A nanobody on the helical surface of Legionella FlgN: a study of residue replacements

The target is FlgN, a flagellar protein from Legionella; proteins of this family act as chaperones during assembly of the bacterial flagellum. The surface covered by the binder is built mostly from helices, with a loop segment near the start of the chain along one edge. It offers nonpolar patches made by leucine, isoleucine, valine and aromatic side chains, interrupted by acidic, basic and amide groups. A binder must therefore fill greasy ground and answer scattered polar groups at once. The structures and binding outcomes described here were all computed; none was measured in a laboratory.

Target sequence, FlgN: MAKNNTWYGLNLLPIYVEIVESQLEAAHAQLEKLQAAESQIEGIDPRTLMRLNKLYSSQKMDNWVFFDQCKQWRNSNPNTEQLRLIAYVEKNAAQLDLISRQILVLIESLQQKRRQEMADTGFDWLLKTFSGKSR

Starting nanobody sequence: QVQLVESGGGLVQPGRSLRLSCAASGYSSGFWLMAWYRQAPGKQRELVASITYKGSTNYADSVKGRFTISRDNGKNTVYLQMNSLKPEDTAVYYCNVPLGNYWGQGTQVTVSS

Co-folded model of the target and the binder:
């Protein structure tokens, strides 16, 4: 049930600011790429979609760590600037959660469209085979 | 599943150097931050160094100027170069991914004449 976590002191707060900013920046860029790919479904690599799904599923699963770490920091007698940075981390982690969920929904949609396109191509091949080549 | 495997520990004389390695495997967004901790007998586990995916580093005051953390993102491997080792550096050194709370099994470093 409860995880045996080692929580970090306020000295790591600037590092967590960098991490959440970097993860959010990467997530924004990834969402834009996936949205652009919606109009070019045949260029989408199914293995890439699978890898991205694993990555953003992991990120969604682990996002709680930002909030629990911030809770620990708030209980560590932070100064005013540290409180501002804690709130900044919480805000960006909330955005990261939302964008990660958007990415996962879009990946599923793209996977479904890719599967439909492959099935349609297979059906066309069968029609061509029956109409003249197999006999 | 994330797995962290440390290596490079050993027994060395004071003033000598060791290089620890931590190979990470599996899929995790947590690899954006990797860290080394150490725990001496009877002491609490303490942060030694951390490094972000972009290369930003942080060090405990007790090791600044002597230890260097680095990473190879292509290999998902983090290194700790430990120079000018002192008896007080004797500990089990752990690789850690704070996001997701992943830990290695640890590698013993003993600095003794």
């Amino acid at each position: 049930m409860a995880k045996n976590n080692t929580w970090y002191g306020l000295n790591l707060l600037p590092i967590y600011v960098e991490i959440v900013e970097s993860q959010l920046e990467a997530a924004h860029a990834q969402l834009e790429k996936l949205q652009a790919a919606e109009s070019q479904i045949e260029g989408i690599d199914p293995r890439t979609l699978m890898r991205l799904n694993k990555l953003y599923s992991s990120q969604k699963m682990d996002n709680w760590v930002f909030f629990d770490q911030c809770k620990q920091w708030r209980n560590s007698n932070p100064n005013t600037e540290q409180l501002r940075l804690i709130a900044y981390v919480e805000k960006n982690a909330a955005q990261l959660d939302l964008i990660s969920r958007q990415i996962l929904v879009l990946i599923e949609s793209l996977q479904q469209k890719r599967r439909q396109e492959m099935a349609d191509t297979g059906f066309d091949w069968l029609l061509k085979t029956f109409s003249g080549k197999s006999r | 599943q994330v797995q962290l495997v440390e290596s490079g520990g050993g027994l060395v004389q004071p003033g000598r150097s060791l290089r620890l390695s931590c190979a990470a495997s599996g899929y995790s967004s947590g690899f954006w931050l990797m860290a080394w901790y150490r725990q001496a007998p009877g002491k609490q586990r303490e942060l030694v160094a951390s490094i972000t995916y972009k290369g930003s580093t942080n060090y405990a005051d007790s090791v600044k100027g002597r230890f260097t953390i680095s990473r190879d993102n292509g290999k998902n491997t983090v290194y700790l170069q430990m120079n000018s080792l002192k008896p007080e550096d004797t500990a089990v050194y752990y690789c850690n991914v704070p996001l997701g709370n992943y830990w290695g099994q640890g590698t013993q470093v003993t600095v003794s004449s």

Residues are numbered sequentially along each chain as shown, not by an antibody numbering scheme. In the modelled starting complex, all three binding loops of the nanobody met the target. From CDR1, the binder's Trp32 lay against target Ser22, Gln23 and Ala26, and its Leu33 against target Ile15 and Ile19. From CDR2, binder Thr52 and Ser56 both hydrogen-bonded to target Glu18, while binder Lys54 formed a salt bridge with target Glu25. From CDR3, binder Leu99 sat on target Tyr16, Val65 and Phe66. Each step below is compared with the reference, meaning the best design so far, which at the outset was this starting nanobody.

Step 1 combined S29D in CDR1 with Y102S in CDR3. The binder's Ser29 had hydrogen-bonded through its backbone to target Gln23 and lain against target Gln59, while its Tyr102 made only slight contact with target Asp62. The double variant was a poorer predicted binder, and the reference was kept. The model gave no reliable placement for either new side chain. One replacement added a negative charge and the other removed an aromatic ring, but the pair cannot show which mattered.

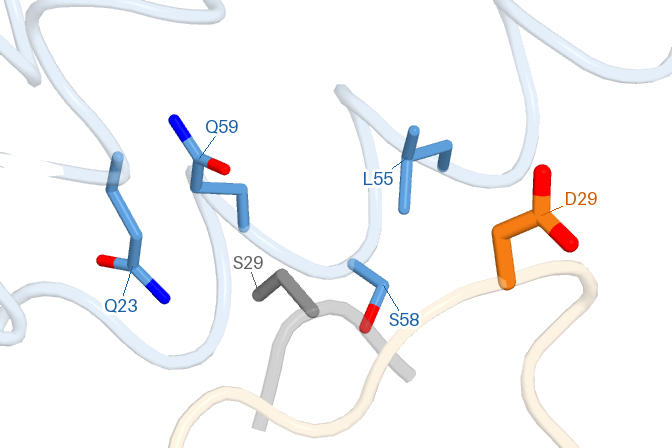
Close-up of S29D, laid onto the earlier design's pose, with the old side chain in gray, the new one in orange and the target's Gln23, Leu55, Ser58 and Gln59 in blue. In every panel, a dashed line is a polar contact in that particular model; the discussion ignores those that don't recur across predictions.

Step 2 joined Y27H in CDR1 to L99N in CDR3. The binder's Tyr27 had rested on target Lys54, and its Leu99 on the nonpolar patch of target Tyr16, Val65 and Phe66. Predicted affinity decreased, so neither change was carried forward. No trustworthy contacts were modelled for the variant. A polar amide is probably a weak substitute for leucine on such a patch, though the result belongs to both replacements together.

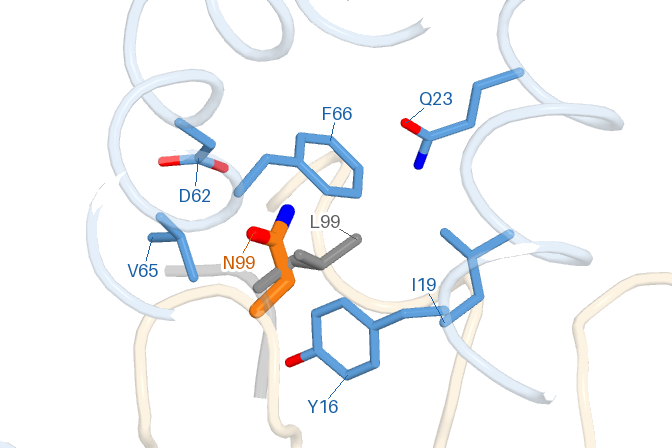
Close-up of L99N, with the target's Tyr16, Ile19, Gln23, Asp62, Val65 and Phe66.

Step 3 made L99G alone, exchanging the same CDR3 leucine, with its contacts to target Tyr16, Val65 and Phe66, for a residue with no side chain. The variant was a poorer predicted binder than the reference, which stood. Its modelled pose was too uncertain to read contacts from, but the likely reason is simple: glycine has nothing with which to cover the nonpolar patch.

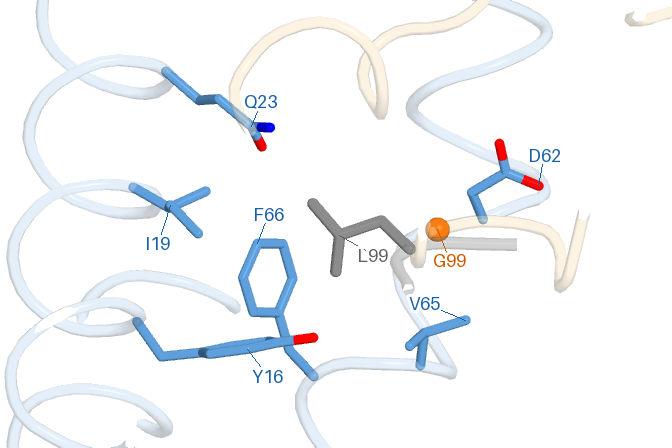
Close-up of L99G, with the target's Tyr16, Ile19, Gln23, Asp62, Val65 and Phe66.

Step 4 placed a long, positively charged side chain at the same position, L99R, where leucine had covered target Tyr16, Val65 and Phe66. Here too predicted affinity fell, and the leucine was retained. The arginine could not be positioned with confidence. Size alone was evidently not enough in the prediction; a charged group is probably ill suited to ground that leucine had covered with nonpolar surface.

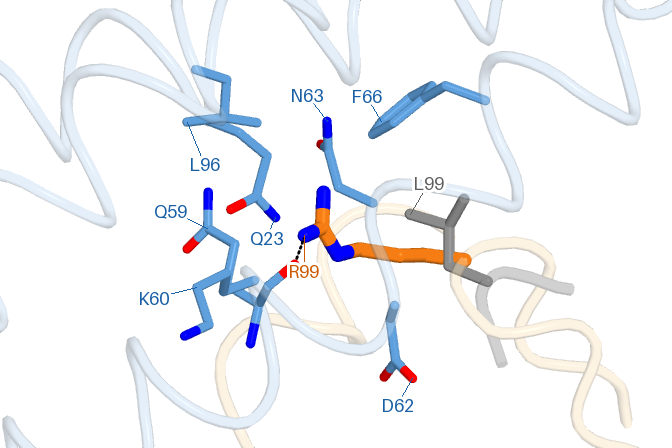
Close-up of L99R, with the target's Gln23, Gln59, Lys60, Asp62, Asn63, Phe66 and Leu96.

Step 5 turned to CDR1 with S28N. The binder's Ser28 sat at the margin of the interface, in slight contact with target Leu55, Ser58 and Asp62. The replacement gave a poorer predicted binder, and serine stayed. The variant's pose was not dependable, and the few contacts of the original residue do not explain the loss.

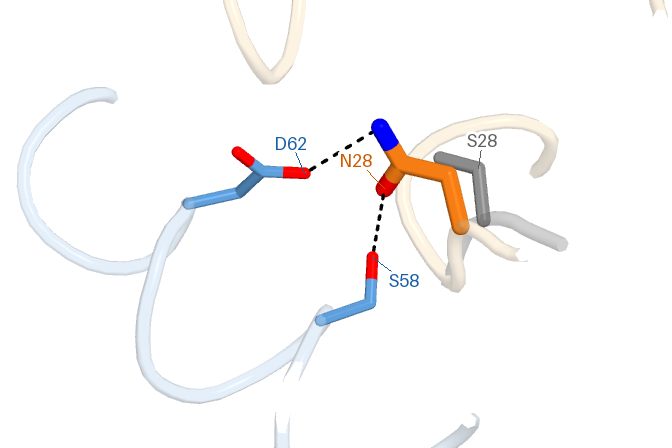
Close-up of S28N, with the target's Ser58 and Asp62.

Step 6 tested K54S in CDR2. The binder's Lys54 had formed a salt bridge with target Glu25, pairing a positive charge with a negative one. Predicted affinity decreased, and the lysine was kept. No secure contacts were modelled for the new serine. Serine is short and uncharged, so it cannot replace that ionic pairing, which probably accounts for at least part of the drop.

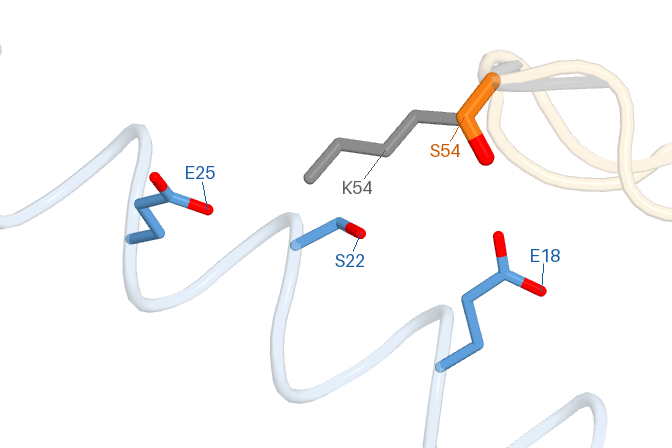
Close-up of K54S, laid onto the earlier design's pose, with the target's Glu18, Ser22 and Glu25.

Step 7 introduced L33Y in CDR1. The binder's Leu33 had lain against target Ile15 and Ile19, a nonpolar match. The tyrosine variant was a poorer predicted binder, leaving the reference unchanged. Its placement was unclear in the model. Tyrosine is bulkier than leucine and carries a hydroxyl group, and either feature may fit this isoleucine-lined site less well.

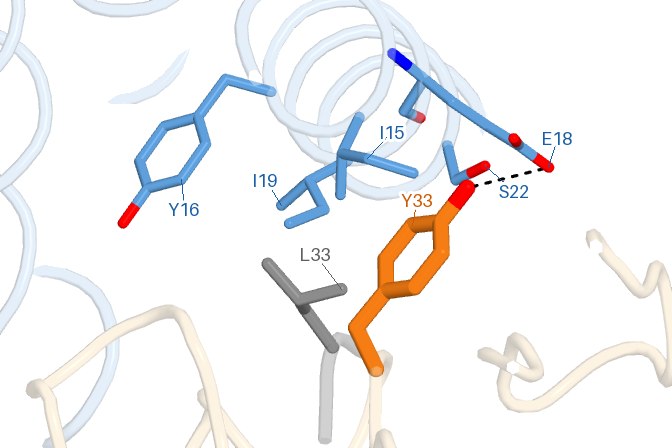
Close-up of L33Y, with the target's Ile15, Tyr16, Glu18, Ile19 and Ser22.

Step 8 made T52N in CDR2. The binder's Thr52 had done two jobs, touching target Ile15, Glu18 and Ile19 while also hydrogen-bonding to Glu18. With asparagine there, the design was predicted to bind less well, and threonine remained. The model offered no firm view of the new contacts. Asparagine can form hydrogen bonds, but it lacks threonine's methyl group and is larger, so it may be a poorer match for a site that is partly nonpolar.

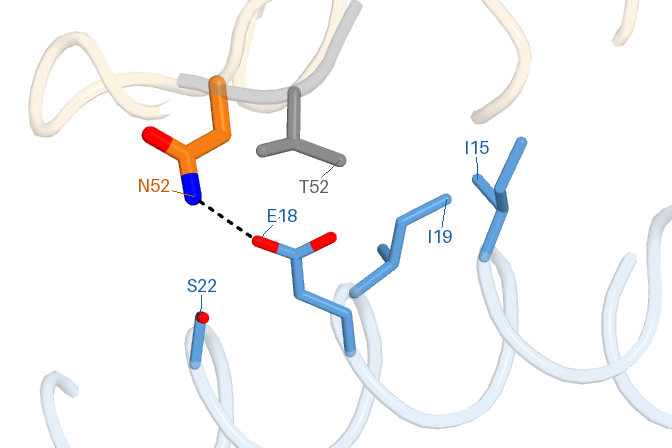
Close-up of T52N, with the target's Ile15, Glu18, Ile19 and Ser22.

Step 9 was N58D, also in CDR2. The binder's Asn58 had rested on target Leu12 and Ile15. The replacement, nearly the same size but negatively charged, made a poorer predicted binder and was not adopted. Its pose could not be relied on. Placing a full charge beside two nonpolar side chains is the probable difficulty.

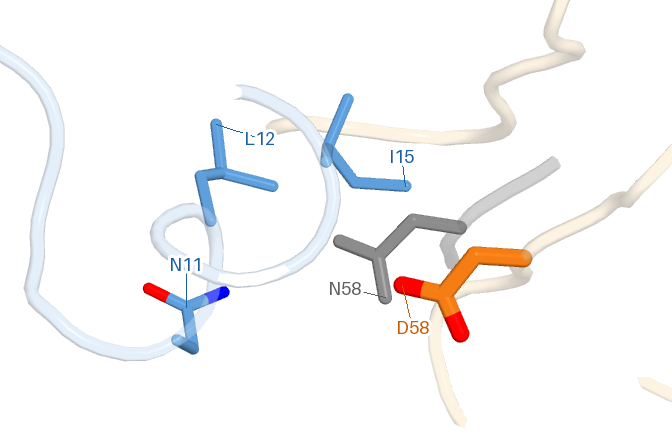
Close-up of N58D, with the target's Asn11, Leu12 and Ile15.

Step 10 changed another CDR2 residue, S50N. The binder's Ser50 had made only slight contact with target Ile15. This variant was a much better predicted binder and became the new reference. In its model, Asn50 hydrogen-bonded to target Tyr8, while the salt bridge between binder Lys54 and target Glu25 was no longer seen. The longer amide side chain probably helped by giving a nearly idle position a polar partner, and the predicted gain came despite the lost ionic contact.

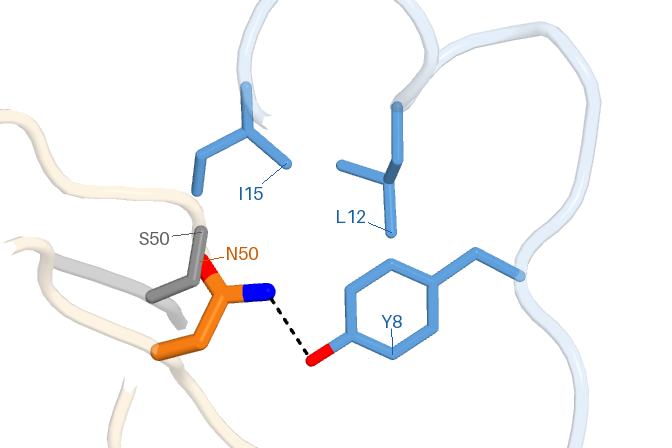
Close-up of S50N, with the target's Tyr8, Leu12 and Ile15.

Step 11 combined N50Q with Y102G. In the reference, the binder's Asn50 held its hydrogen bond to target Tyr8, and its Tyr102 made slight contact with target Asp62. The pair gave a much poorer predicted binder, so Asn50 and Tyr102 were both kept. No convincing pose emerged. Glutamine keeps the amide but is longer, and glycine removes the tyrosine side chain entirely; either could have contributed, and the step does not separate them.

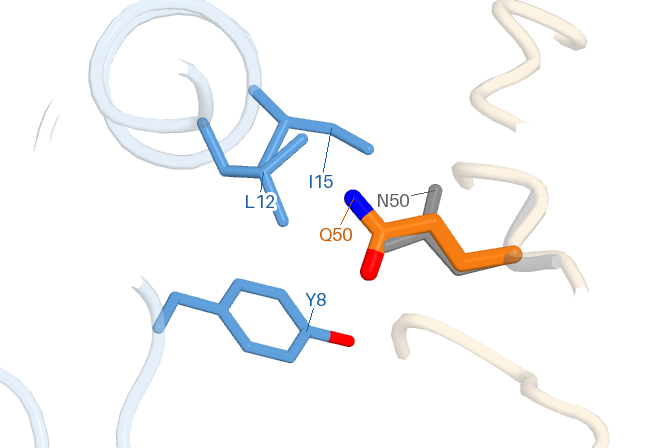
Close-up of N50Q, laid onto the earlier design's pose, with the target's Tyr8, Leu12 and Ile15.

Step 12 made S56E in CDR2. The binder's Ser56 had hydrogen-bonded to target Glu18. Predicted affinity decreased sharply, and serine was retained. The glutamate had no dependable modelled position. Repulsion is a likely cause, since the replacement sets one negative charge near another.

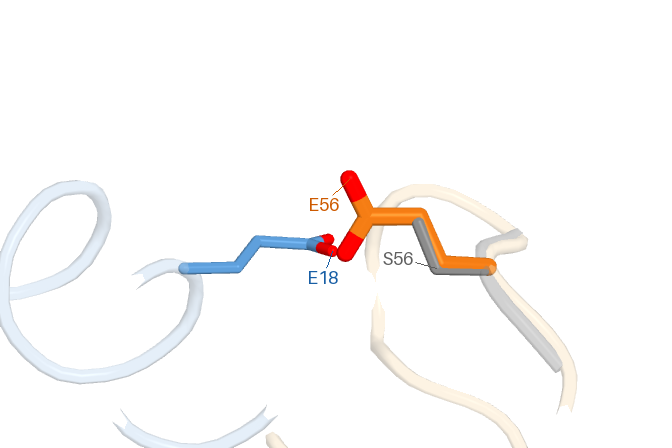
Close-up of S56E, laid onto the earlier design's pose, with the target's Glu18.

Step 13 returned to Y27H, this time alone. In the current reference, the binder's Tyr27 lay against target Arg51 and Lys54. Predicted affinity was essentially unchanged, and the reference kept its tyrosine. Histidine was modelled against the same two target residues, which fits the even result: both side chains are aromatic rings able to cover that spot. This also makes Y27H a less likely source of the loss in step 2, although the reference had changed in between.

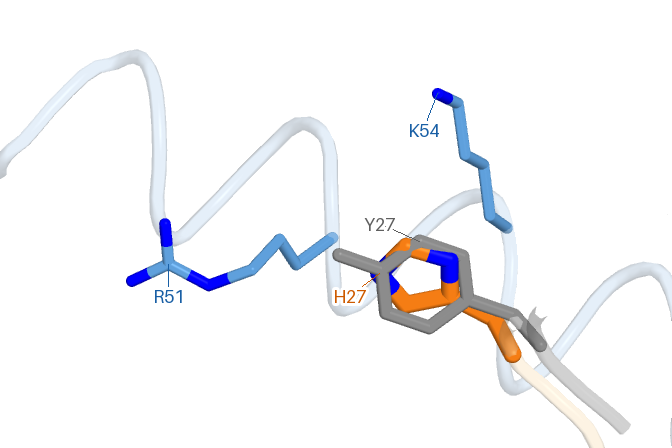
Close-up of Y27H, with the target's Arg51 and Lys54.

Step 14 made N58Y in CDR2, where the binder's Asn58 touched target Leu12 and Ile15. The result was a better predicted binder, and N58Y joined S50N in the reference. The tyrosine was modelled against target Leu12, without the earlier contact to Ile15. Its large aromatic ring may suit the nonpolar leucine better than a small amide does, though the contact list itself did not grow.

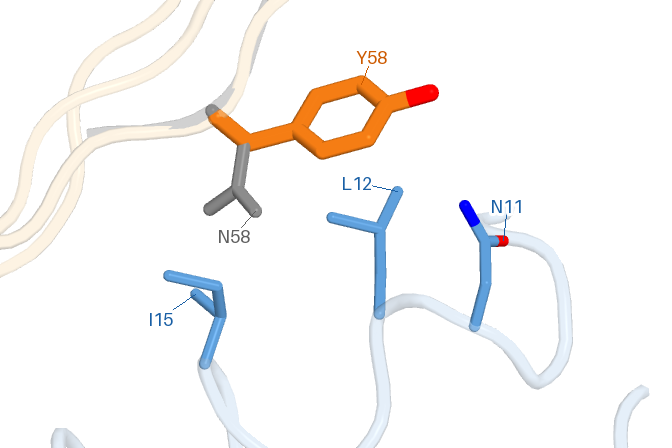
Close-up of N58Y, with the target's Asn11, Leu12 and Ile15.

Step 15 paired K54S with Y58R, both in CDR2. In the reference, the binder's Lys54 hydrogen-bonded to target Ser22, and its Tyr58 covered target Leu12. The double variant was a much poorer predicted binder, and both original residues stayed. Its contacts could not be assigned with confidence. The changes removed a lysine and put a charge in place of an aromatic ring beside leucine; K54S had also lowered predicted affinity alone in step 6, but the shares of the two cannot be divided here.

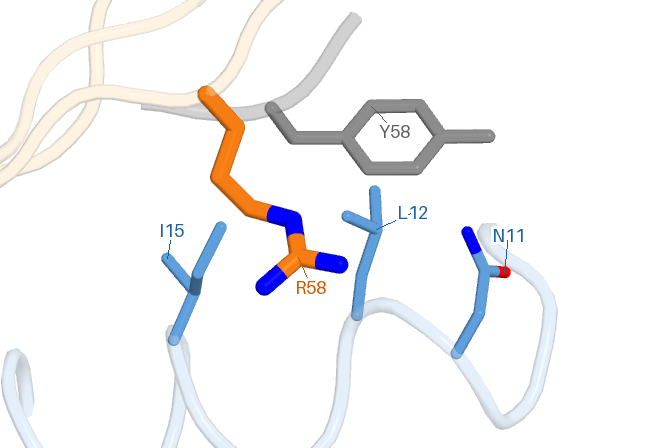
Close-up of Y58R, with the target's Asn11, Leu12 and Ile15.

Step 16 was L99E in CDR3. The binder's Leu99 now lay against target Ile19, Val65 and Phe66. The glutamate variant was a much poorer predicted binder, and leucine was kept. No stable picture of the new side chain was obtained. As with the other replacements here, the probable fault is the loss of nonpolar cover, with a negative charge added.

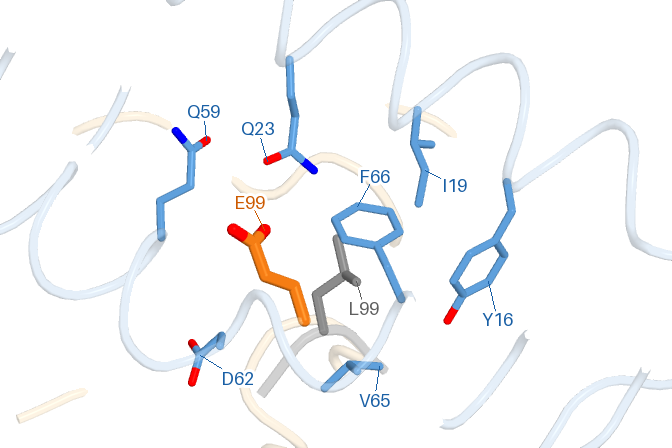
Close-up of L99E, laid onto the earlier design's pose, with the target's Tyr16, Ile19, Gln23, Gln59, Asp62, Val65 and Phe66.

Step 17 combined Y53K in CDR2 with N101Q in CDR3. The binder's Tyr53 had no lasting contact with the target, and its Asn101 made only slight contact with target Lys3 and Thr6. Together they gave a better predicted binder, and both entered the reference. Lys53 still made no lasting contact, whereas Gln101 lay against target Asn5 and Trp64 and its side chain hydrogen-bonded to the backbone of Thr6. Two hydrogen bonds from binder Ser29, to target Ser58 and Gln59, disappeared. The longer reach of glutamine is a plausible source of the gain, but a contribution from Lys53 cannot be excluded.

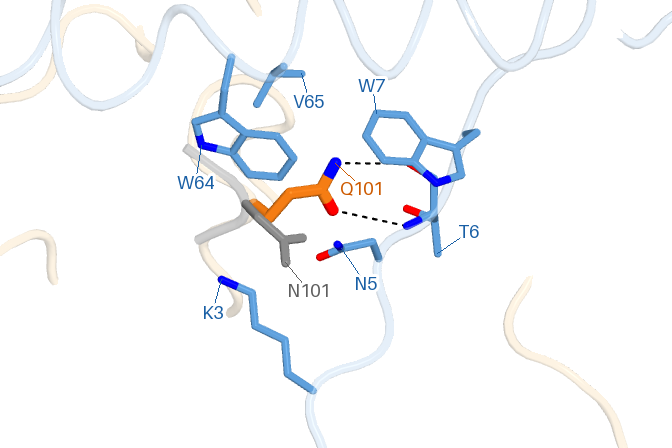
Close-up of N101Q, with the target's Lys3, Asn5, Thr6, Trp7, Trp64 and Val65.

Step 18 made T52S in CDR2. The binder's Thr52 touched target Ile15, Glu18 and Ile19 and hydrogen-bonded to Glu18. The variant matched the reference in predicted affinity, and threonine was kept. Serine retained the hydrogen bond to Glu18 and the contact with Ile15, which may explain why so little changed even though some nonpolar contact was lost.

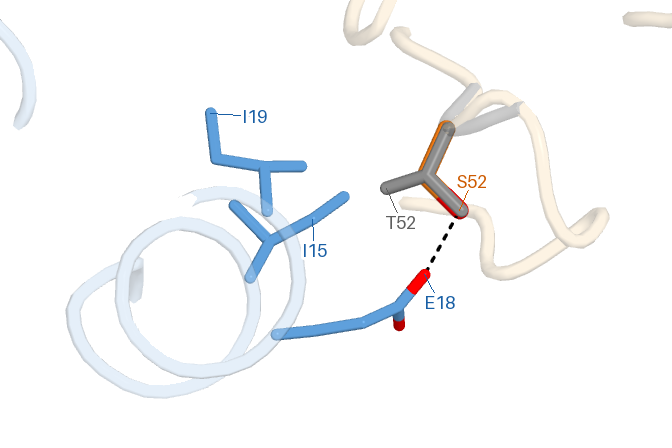
Close-up of T52S, with the target's Ile15, Glu18 and Ile19.

The overall best was therefore the design from step 17, which carries S50N, Y53K, N58Y and N101Q. It was a much better predicted binder than the starting nanobody, and its modelled interface was confident.

Best design sequence: QVQLVESGGGLVQPGRSLRLSCAASGYSSGFWLMAWYRQAPGKQRELVANITKKGSTYYADSVKGRFTISRDNGKNTVYLQMNSLKPEDTAVYYCNVPLGQYWGQGTQVTVSS

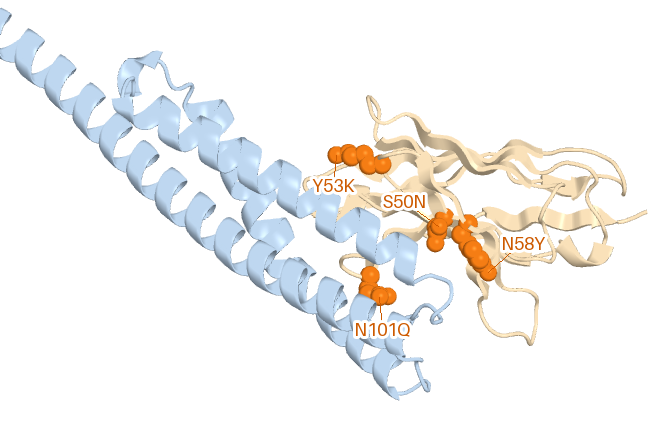
The whole final complex, with the target in pale blue, the binder in pale orange and the side chains that differ from the start shown as orange spheres.

Taken together, the predictions favor a binder that covers the nonpolar parts of this FlgN surface and places polar groups only where they have a partner. Binder position 99 gives the clearest lesson: it calls for leucine against target Ile19, Val65 and Phe66, since glycine, arginine and glutamate each lowered predicted affinity alone, as did asparagine in a pair. Position 33 likewise favored leucine over tyrosine beside target Ile15 and Ile19. At position 58, an aromatic tyrosine against target Leu12 was preferred to asparagine; aspartate was unfavorable, and arginine fared badly in a pair.

The polar positions are more exacting. Position 50 favored asparagine, which reaches target Tyr8, over serine; glutamine did poorly, but only alongside Y102G. Position 52 wants a small hydroxyl side chain facing target Glu18, with threonine and serine about equal and asparagine worse. Position 56 should remain a small, uncharged serine near that same glutamate, not an acid. Position 54 favors lysine, which in the final model bonds to target Ser22 and pairs with Glu25. Glutamine at position 101 looks promising near target Asn5, Thr6 and Trp64, though it was tested only together with Y53K. Position 27 accepts tyrosine or histidine. Serine is the safer choice at position 28, for reasons the contacts do not reveal, while positions 29 and 102 were changed only in pairs and remain unresolved. What the predictions most advise against is a charge on the nonpolar patches or an acid beside target Glu18.